Student: The target is a DUF2845 domain-containing protein from Pseudomonadaceae: MRPWLTTALLLTLAAGTAHAGTLRCGTSLINEGDPMDEVLAKCGQPDKRVVTPPSKPRRGPDGKFVPGQPQLETWMYGPSNGAYRYLFFRDTQLQLINTTRKELL

The starting binder is an antibody Fv: VH: EVQLQESGPGLVQPSQSLSITCTVSGFSLSSYRVHWVRQSPGKGLEWLGVITHYDGDDYNAAFISRLSISKDNSKSQVFFKMNSLQTNDTAIYFCVRMARVGNYFDYWGQGTLVTVSA VL: DVLMTQTPLSLPVSLGDQASISCRSSQTLKLFNLIDVLEWYLQKPGQSPKLLIYKASTRASGVPDRFSGSGSGTDFTLKISRVEAADLGVYYCFQDVKYPYTFGGGTKLEIK

In silico complex, binder last:
């Protein structure tokens, strides 16, 4: 049986090299690109959530074409140790993980 | 292995409709967005539209009046239909998969040449 | 629509030279006001385009480190530190921040 020290070392190296684009939620990792459902299952409900629903292309009130837009969501977790974690989704896929001391929502 | 392959008519007469089928393998259409892009000598690469993994469809405004995109997840096929073709619609038409990270086109079909000529 | 302007249109080089290609957008390419969503593609003769760079500066898997992307907001640059024969083709920048998604006009890299 290999000692569990190698497992701890591997987790340390992965955490040290998995900077931008990765966040730990409890015992799970999420990565930029992950589907929203998986992020919710791993990280739980956000403390704040802002949703911009998708829209189809349409004619505007001036008769000109208005293009559609993708679904956008911003989730906030925290504060934890004075920091907030913001998750930004486009089309139900995690596009950006941003950690900051500022409350953006 | 991820693949996309376009199958189209090759030659179309002016004012007629174009139908192209994109057959995909190695991934699920319920998980990835598929886009359509064409390439012509006069205008280079043009984005035409998308069919999303949640069955949303969106279009370049220049094409919205004559273009529809649909899919059949169980057949792994995406369908492109464009009406009222003219000679300046002569181009190579691509179906392309959009990656889930960074929103870039990670796999392109081979492309199918569509020539619009009387 | 977001206009993507590439310069130069044609870039003749000798093998081993550095090459630099510019892409300018008519609007900011920052998604969420935070990340630059700008891609670079290479289309070799007779082939479909292939991704080189995404998020302005991140190399795609398998892309040699002689390719580098830089810039932010509206001004972006692709550099090739030592041009090889395999680098010939047309380079395109691409924005996917706002519909319709748009490509630059292309830069043809050719050996003089």
């Amino acid at each position: 049986m290999r000692p569990w020290l190698t497992t701890a070392l591997l987790l340390t190296l992965a955490a040290g090299t998995a900077h931008a684009g990765t966040l730990r939620c409890g015992t799970s990792l999420i990565n930029e690109g992950d589907p929203m459902d998986e992020v919710l299952a791993k990280c739980g409900q956000p403390d704040k959530r802002v949703v911009t629903p998708p829209s189809k292309p349409r004619r505007g009130p001036d008769g000109k074409f208005v293009p559609g837009q993708p679904q956008l969501e911003t989730w906030m977790y925290g504060p934890s140790n004075g920091a907030y974690r913001y998750l930004f989704f486009r089309d139900t896929q995690l596009q950006l993980i941003n950690t900051t001391r500022k409350e953006l929502l | 292995e991820v693949q996309l392959q376009e199958s189209g008519p090759g030659l179309v007469q002016p004012s007629q409709s174009l139908s192209i089928t994109c057959t995909v393998s190695g991934f699920s259409l319920s998980s990835y967005r598929v886009h359509w892009v064409r390439q012509s000598p006069g205008k280079g690469l043009e984005w035409l539209g998308v069919i999303t993994h949640y069955d949303g469809d969106d279009y370049n405004a220049a094409f919205i009046s004559r273009l529809s995109i649909s899919k059949d997840n169980s057949k792994s096929q995406v369908f492109f239909k464009m009406n009222s073709l003219q000679t300046n619609d002569t181009a190579i038409y691509f179906c392309v998969r959009m990656a889930r990270v960074g929103n870039y086109f990670d796999y392109w079909g081979q492309g199918t040449l569509v020539t619009v000529s009387a | 629509d977001v206009l993507m302007t590439q310069t130069p249109l044609s870039l003749p080089v000798s093998l081993g030279d550095q090459a630099s290609i510019s892409c300018r957008s008519s609007q900011t390419l920052k998604l969420f006001n935070l990340i630059d969503v700008l891609e670079w593609y290479l289309q070799k003769p007779g082939q479909s385009p292939k991704l080189l760079i995404y998020k302005a500066s991140t190399r795609a898997s398998g892309v040699p480190d002689r390719f580098s992307g830089s810039g932010s907001g509206t001004d972006f640059t692709l550099k090739i530190s030592r041009v090889e024969a395999a680098d010939l083709g047309v380079y395109y920048c691409f924005q996917d921040v706002k519909y319709p998604y748009t490509f630059g006009g292309g830069t043809k890299l050719e050996i003089k």

Where do they meet?

Tutor: At target strands carrying F88, R90, Q93 and L96, and loops including E32, P54 to P57, P67 to P70 and D91. Binder residues are marked VH or VL and numbered sequentially along each chain; unmarked residues are the target's. Every structure and every verdict on binding here is computed, not measured. Each trial is compared with the template, the best design so far.

Student: In CDR-L3, VL D96 makes a salt bridge and a backbone hydrogen bond to R90. How would you characterise VL D96S?

Tutor: Predicted binding is about unchanged. Serine loses the salt bridge but keeps the backbone bond, so the charge seems dispensable. The template stays.

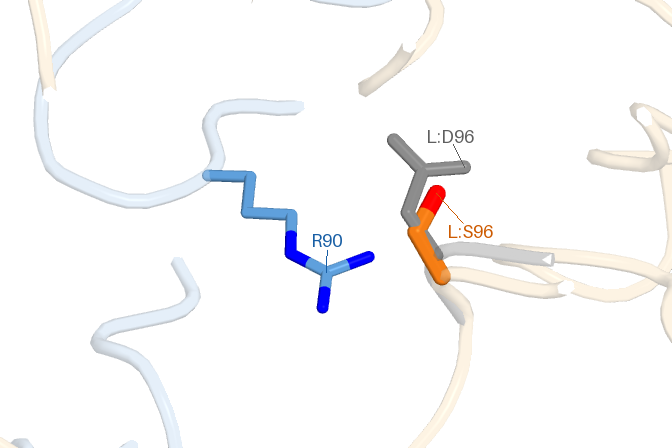
VL D96S beside R90, with the old side chain gray, the new one orange and target residues blue. Here and below, any dashes link polar atoms that lie close in one sampled model; the discussion ignores those that don't recur across predictions.

Student: VL L34, in CDR-L1, rests on F88, L96 and N98. What is the impact of VL L34I?

Tutor: Negligible, the model suggests. Isoleucine loses N98 but still covers the hydrophobic F88 and L96, probably the contacts that matter.

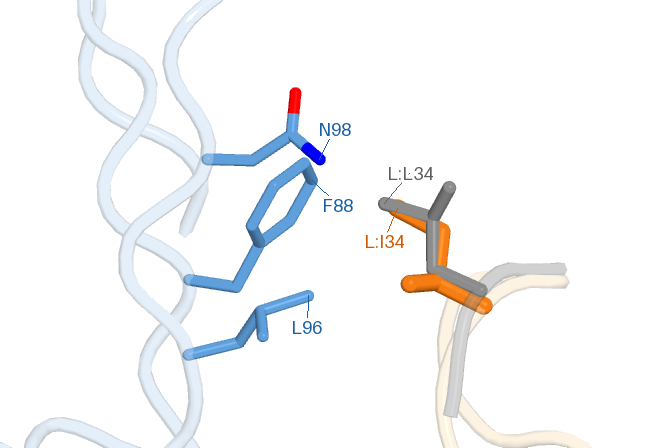
VL L34I with F88, L96 and N98.

Student: VL K55, in CDR-L2, forms a salt bridge with E32. Up, down or flat after VL K55M?

Tutor: Down, by prediction, with no reliable docking arrangement. Methionine has similar reach but no charge, so presumably it cannot satisfy E32.

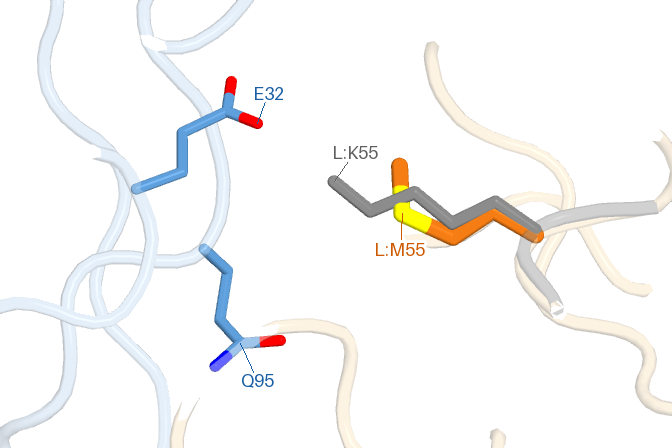
VL K55M overlaid on the template's pose, near E32 and Q95.

Student: VH Y54, in CDR-H2, touches and hydrogen bonds to D91; VH V101, in CDR-H3, grazes E32 and G33. Does VH Y54S+V101A bind better?

Tutor: Yes, predicted binding rises, and this becomes the template. The serine makes no lasting contact, while the alanine settles against E32. The VH S31 backbone gains a hydrogen bond to Q93, and VL D96 loses its salt bridge. Smaller side chains may allow closer seating, but neither substitution can be credited alone.

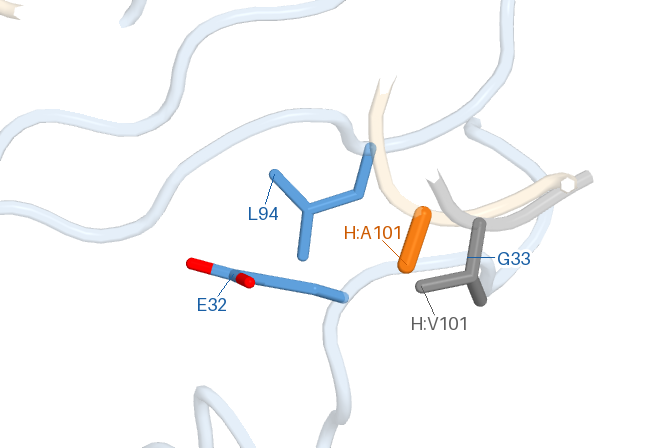
VH V101A with E32, G33 and L94.

Student: VL L31, in CDR-L1, lies against R90, which the VL D96 backbone also binds. Characterise VL L31R+D96E.

Tutor: Predicted binding is severely impaired, and the model cannot place the binder confidently. Arginine beside R90 may be repelled, though the longer glutamate could also fit badly.

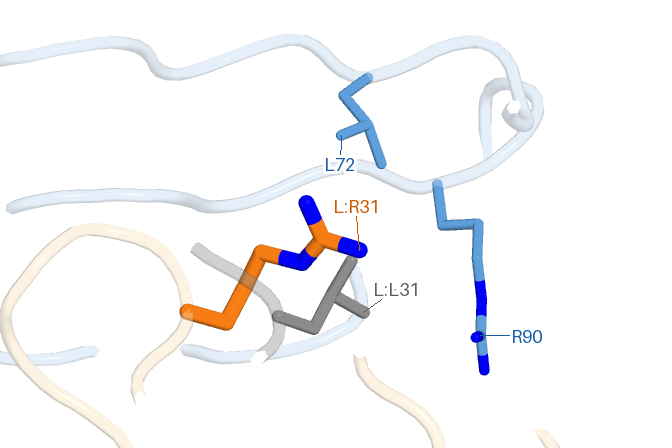
VL L31R near L72 and R90.

Student: How would you describe VL L31M, replacing only that leucine against R90?

Tutor: Most likely negligible. Methionine keeps the contact, plausibly because it too is nonpolar and suits the hydrocarbon stretch of arginine.

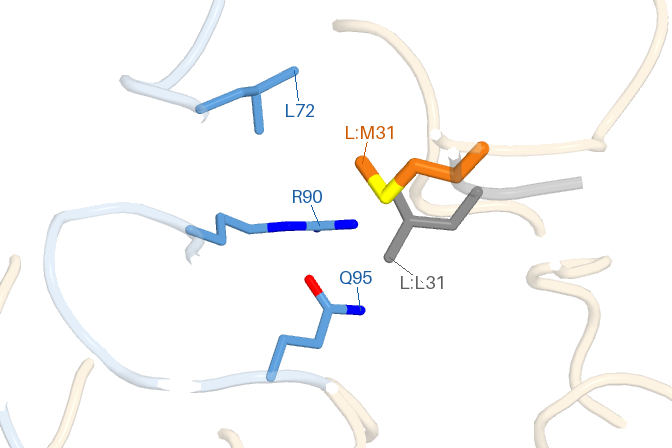
VL L31M with L72, R90 and Q95.

Student: VH N103, in CDR-H3, also leans on R90. Up, down or flat after VH N103T?

Tutor: Flat, as modelled. Threonine only brushes R90 and Q95. VL D96 regains its salt bridge while VH R33 loses one with D91, perhaps an even trade.

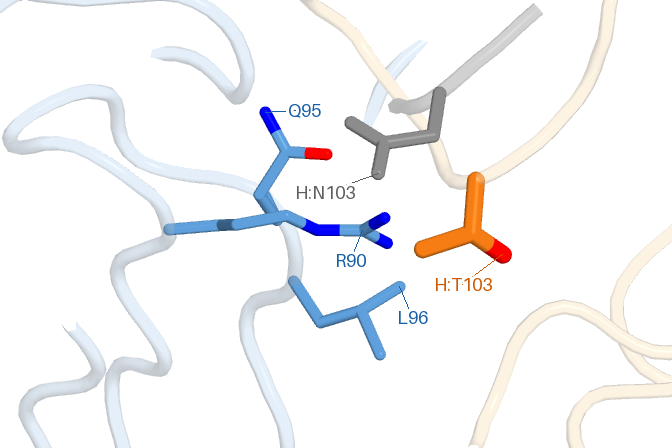
VH N103T with R90, Q95 and L96.

Student: VH G56, in CDR-H2, makes no consistent contact. Does VH G56Y improve binding?

Tutor: Yes, the predicted gain is large, making this the template. Tyrosine lies against P54 and K56; an aromatic face suits both proline's ring and lysine's long chain, and probably fills unused space. Around R90, VL F32 gains contact and VL D96 recovers its salt bridge, while VL Y101 loses a hydrogen bond.

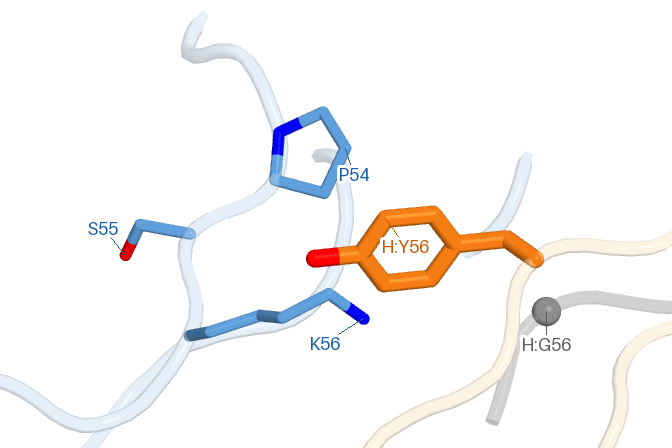
VH G56Y with P54, S55 and K56.

Student: VL F32, in CDR-L1, covers F88, R90, Q95 and L96. VL Y99, in CDR-L3, covers G68, Q69 and P70. Characterise VL F32R+Y99K.

Tutor: Greatly impaired predicted binding, without a trustworthy complex. Both rings give way to positive charges, likely a poor match for hydrophobic surface and nearby R90. Their separate costs are unknown.

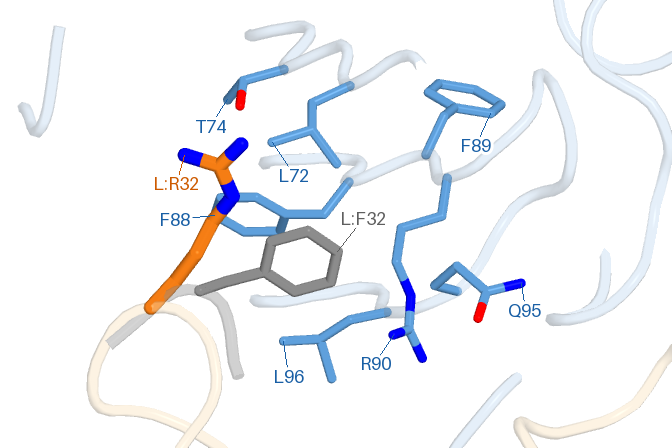
VL F32R overlaid on the template's pose, near residues including F88, R90 and L96.

Student: VH N103 touches R90, and VL I35, in CDR-L1, touches L96. What is the impact of VH N103Y + VL I35T?

Tutor: Negative, in the prediction. Tyrosine meets Q95 and hydrogen bonds to its backbone, and threonine still reaches L96. But VL L31 and VL F32 leave R90, and VH R33 approaches that like charge. Crowding by tyrosine or threonine's weaker hydrophobicity could be responsible.

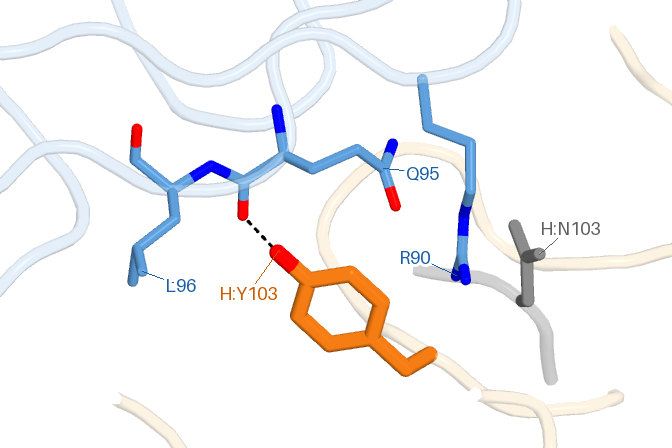
VH N103Y with R90, Q95 and L96.

Student: VL Y101, in CDR-L3, only skims P70 and R90. Up, down or flat after VL Y101L?

Tutor: Sharply down, the model says. Leucine makes no stable contact, VL L31 and VL F32 slip off R90, and VH R33 nears R90 and loses its bond to Q93. The tyrosine's own contacts hardly explain this; it may support its neighbours.

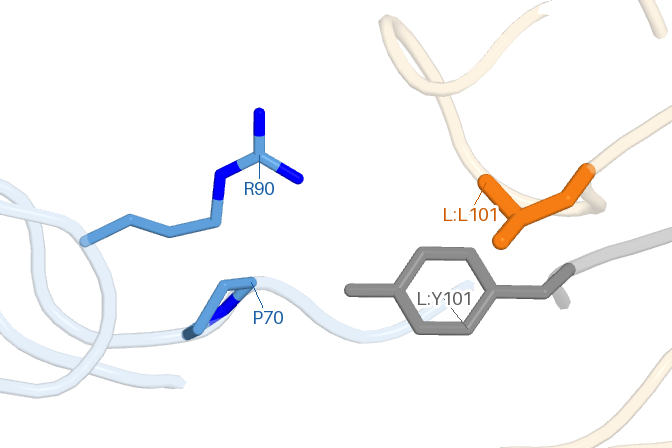
VL Y101L with P70 and R90.

Student: VH S31, in CDR-H1, bonds to Q93 through its backbone. Does VH S31Y bind better?

Tutor: No, predicted binding stays about the same. Tyrosine scarcely reaches Q93, and VH R33 loses its bond there. The ring apparently finds little to cover.

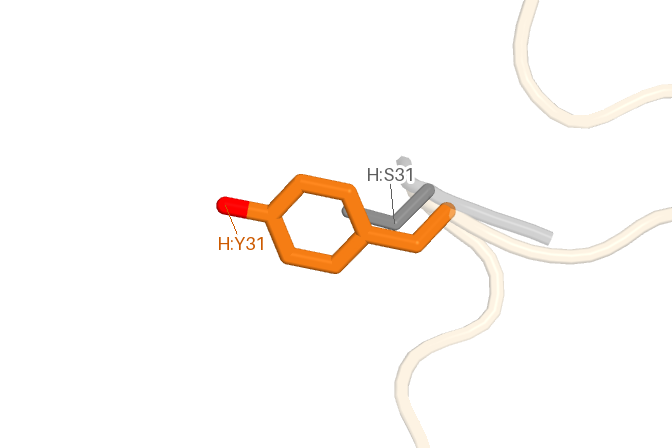
VH S31Y, with no target residue close enough to draw.

Student: Back to VL L34, on F88, L96 and N98. Characterise VL L34G.

Tutor: Heavily impaired predicted binding, with no dependable placement. Glycine removes the hydrophobic cover that isoleucine preserved, and may also loosen the loop.

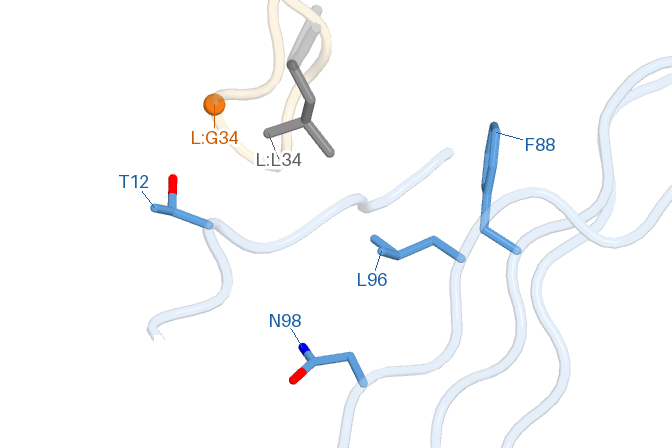
VL L34G with T12, F88, L96 and N98.

Student: VH A101 sits against E32. How would you describe VH A101K?

Tutor: Most likely negative. Lysine touches E32 but forms no salt bridge, while VH R100 loses packing against G33 and VL F32 leaves R90. Its bulk may outweigh any attraction.

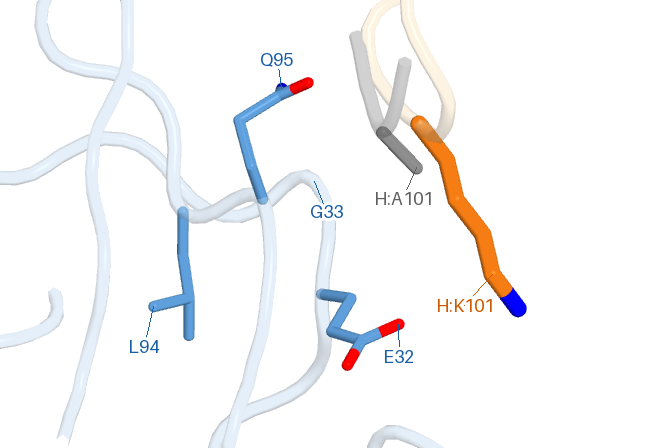
VH A101K with E32, G33, L94 and Q95.

Student: VL F32 and VL L34 share F88 and L96, among other contacts. Up, down or flat after VL F32L+L34W?

Tutor: Far down, by prediction. Leucine retains only F88, and tryptophan lies on Y86, N98 and L104, so neither covers L96. VH R33 loses D91 and Q93, and new CDR-H2 contacts do not compensate. The changed shapes seem to shift the whole interface.

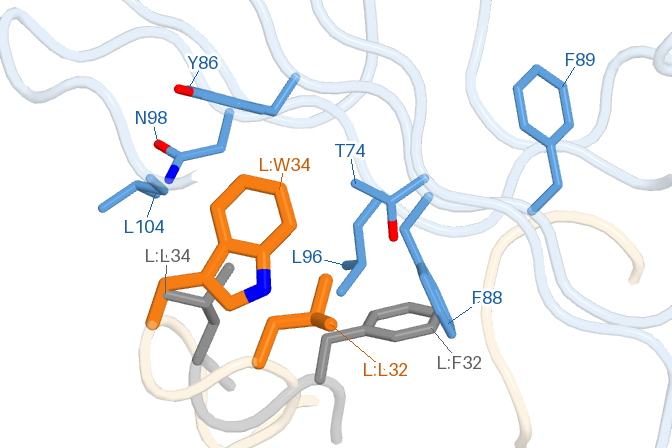
VL F32L+L34W with residues including Y86, F88, L96, N98 and L104.

Student: VH D58, in CDR-H2, rests against K56. Does VH D58N bind better?

Tutor: Yes, computed binding goes up, and this becomes the template. Asparagine keeps K56 and adds hydrogen bonds to the backbones of S55 and Q69. Its amide can donate hydrogen bonds, unlike charged aspartate, which likely explains the gain.

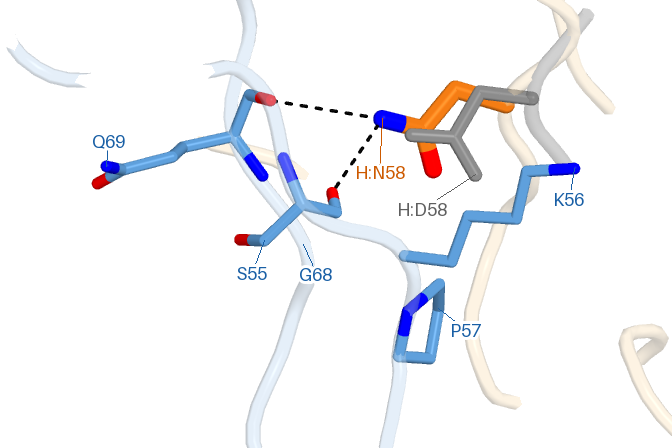
VH D58N with S55, K56, P57, G68 and Q69.

Student: VH Y56 covers P54 and K56, and VL Y99 covers G68 to P70. Characterise VH Y56L + VL Y99Q.

Tutor: Impaired predicted binding. Leucine loses K56; glutamine loses P70, though it bonds to the Q69 backbone. VL L31 and VL F32 also leave R90. Broad rings probably suit these loops better, but the substitutions cannot be separated.

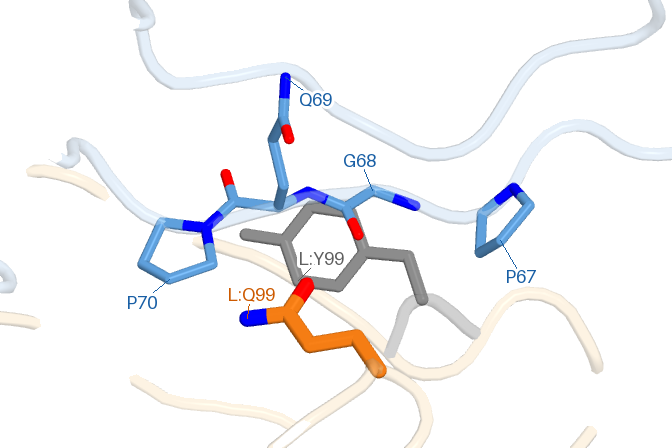
VL Y99Q with P67, G68, Q69 and P70.

Student: VL L31 still lies against R90. What is the impact of VL L31Q?

Tutor: Negligible, as computed. Glutamine hydrogen bonds to Q95 instead, and VL Y101 bonds to R90. These may offset losses elsewhere, including VL F32 against R90 and the VL K55 salt bridge.

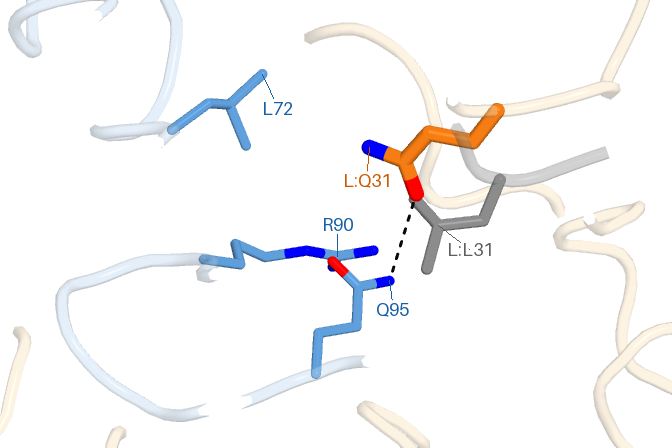
VL L31Q with L72, R90 and Q95.

Student: Which design is best overall?

Tutor: VH Y54S+G56Y+D58N+V101A with VL unchanged, predicted to bind far better than the start, with a confidently modelled interface: VH: EVQLQESGPGLVQPSQSLSITCTVSGFSLSSYRVHWVRQSPGKGLEWLGVITHSDYDNYNAAFISRLSISKDNSKSQVFFKMNSLQTNDTAIYFCVRMARAGNYFDYWGQGTLVTVSA VL: DVLMTQTPLSLPVSLGDQASISCRSSQTLKLFNLIDVLEWYLQKPGQSPKLLIYKASTRASGVPDRFSGSGSGTDFTLKISRVEAADLGVYYCFQDVKYPYTFGGGTKLEIK

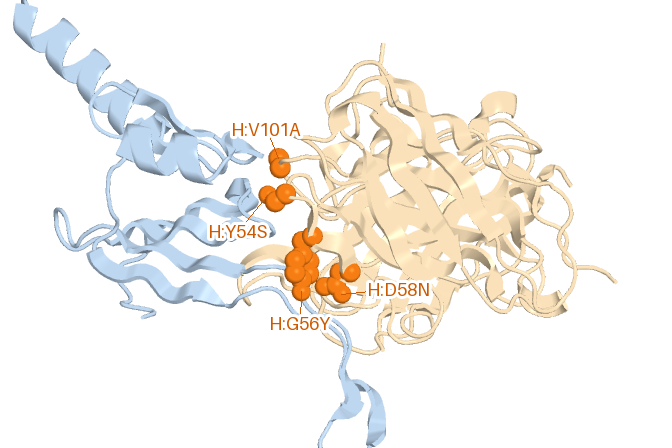
The final complex, with the target pale blue, the binder pale orange and substituted side chains as orange spheres.

Student: What does this target want from a binder?

Tutor: The predictions favor hydrophobic cover over F88 and L96: leucine or isoleucine at VL 34 and, judging from paired substitutions, phenylalanine at VL 32. On the proline-rich loops, they favor tyrosine at VH 56, asparagine at VH 58 and, less certainly, tyrosine at VL 99. VL Y101 is worth keeping despite its slight contact. So is VL K55, although its bridge to E32 can lapse without evident cost. VH R33 and VH H53, never varied, hold the D91 to Q93 turn.

VH 101 appears to prefer a small side chain, while VH 31, VH 103, VL 31 and VL 96 tolerate some change. The predictions argue against stripping away hydrophobic cover, crowding CDR-H3, or adding positive charge near R90.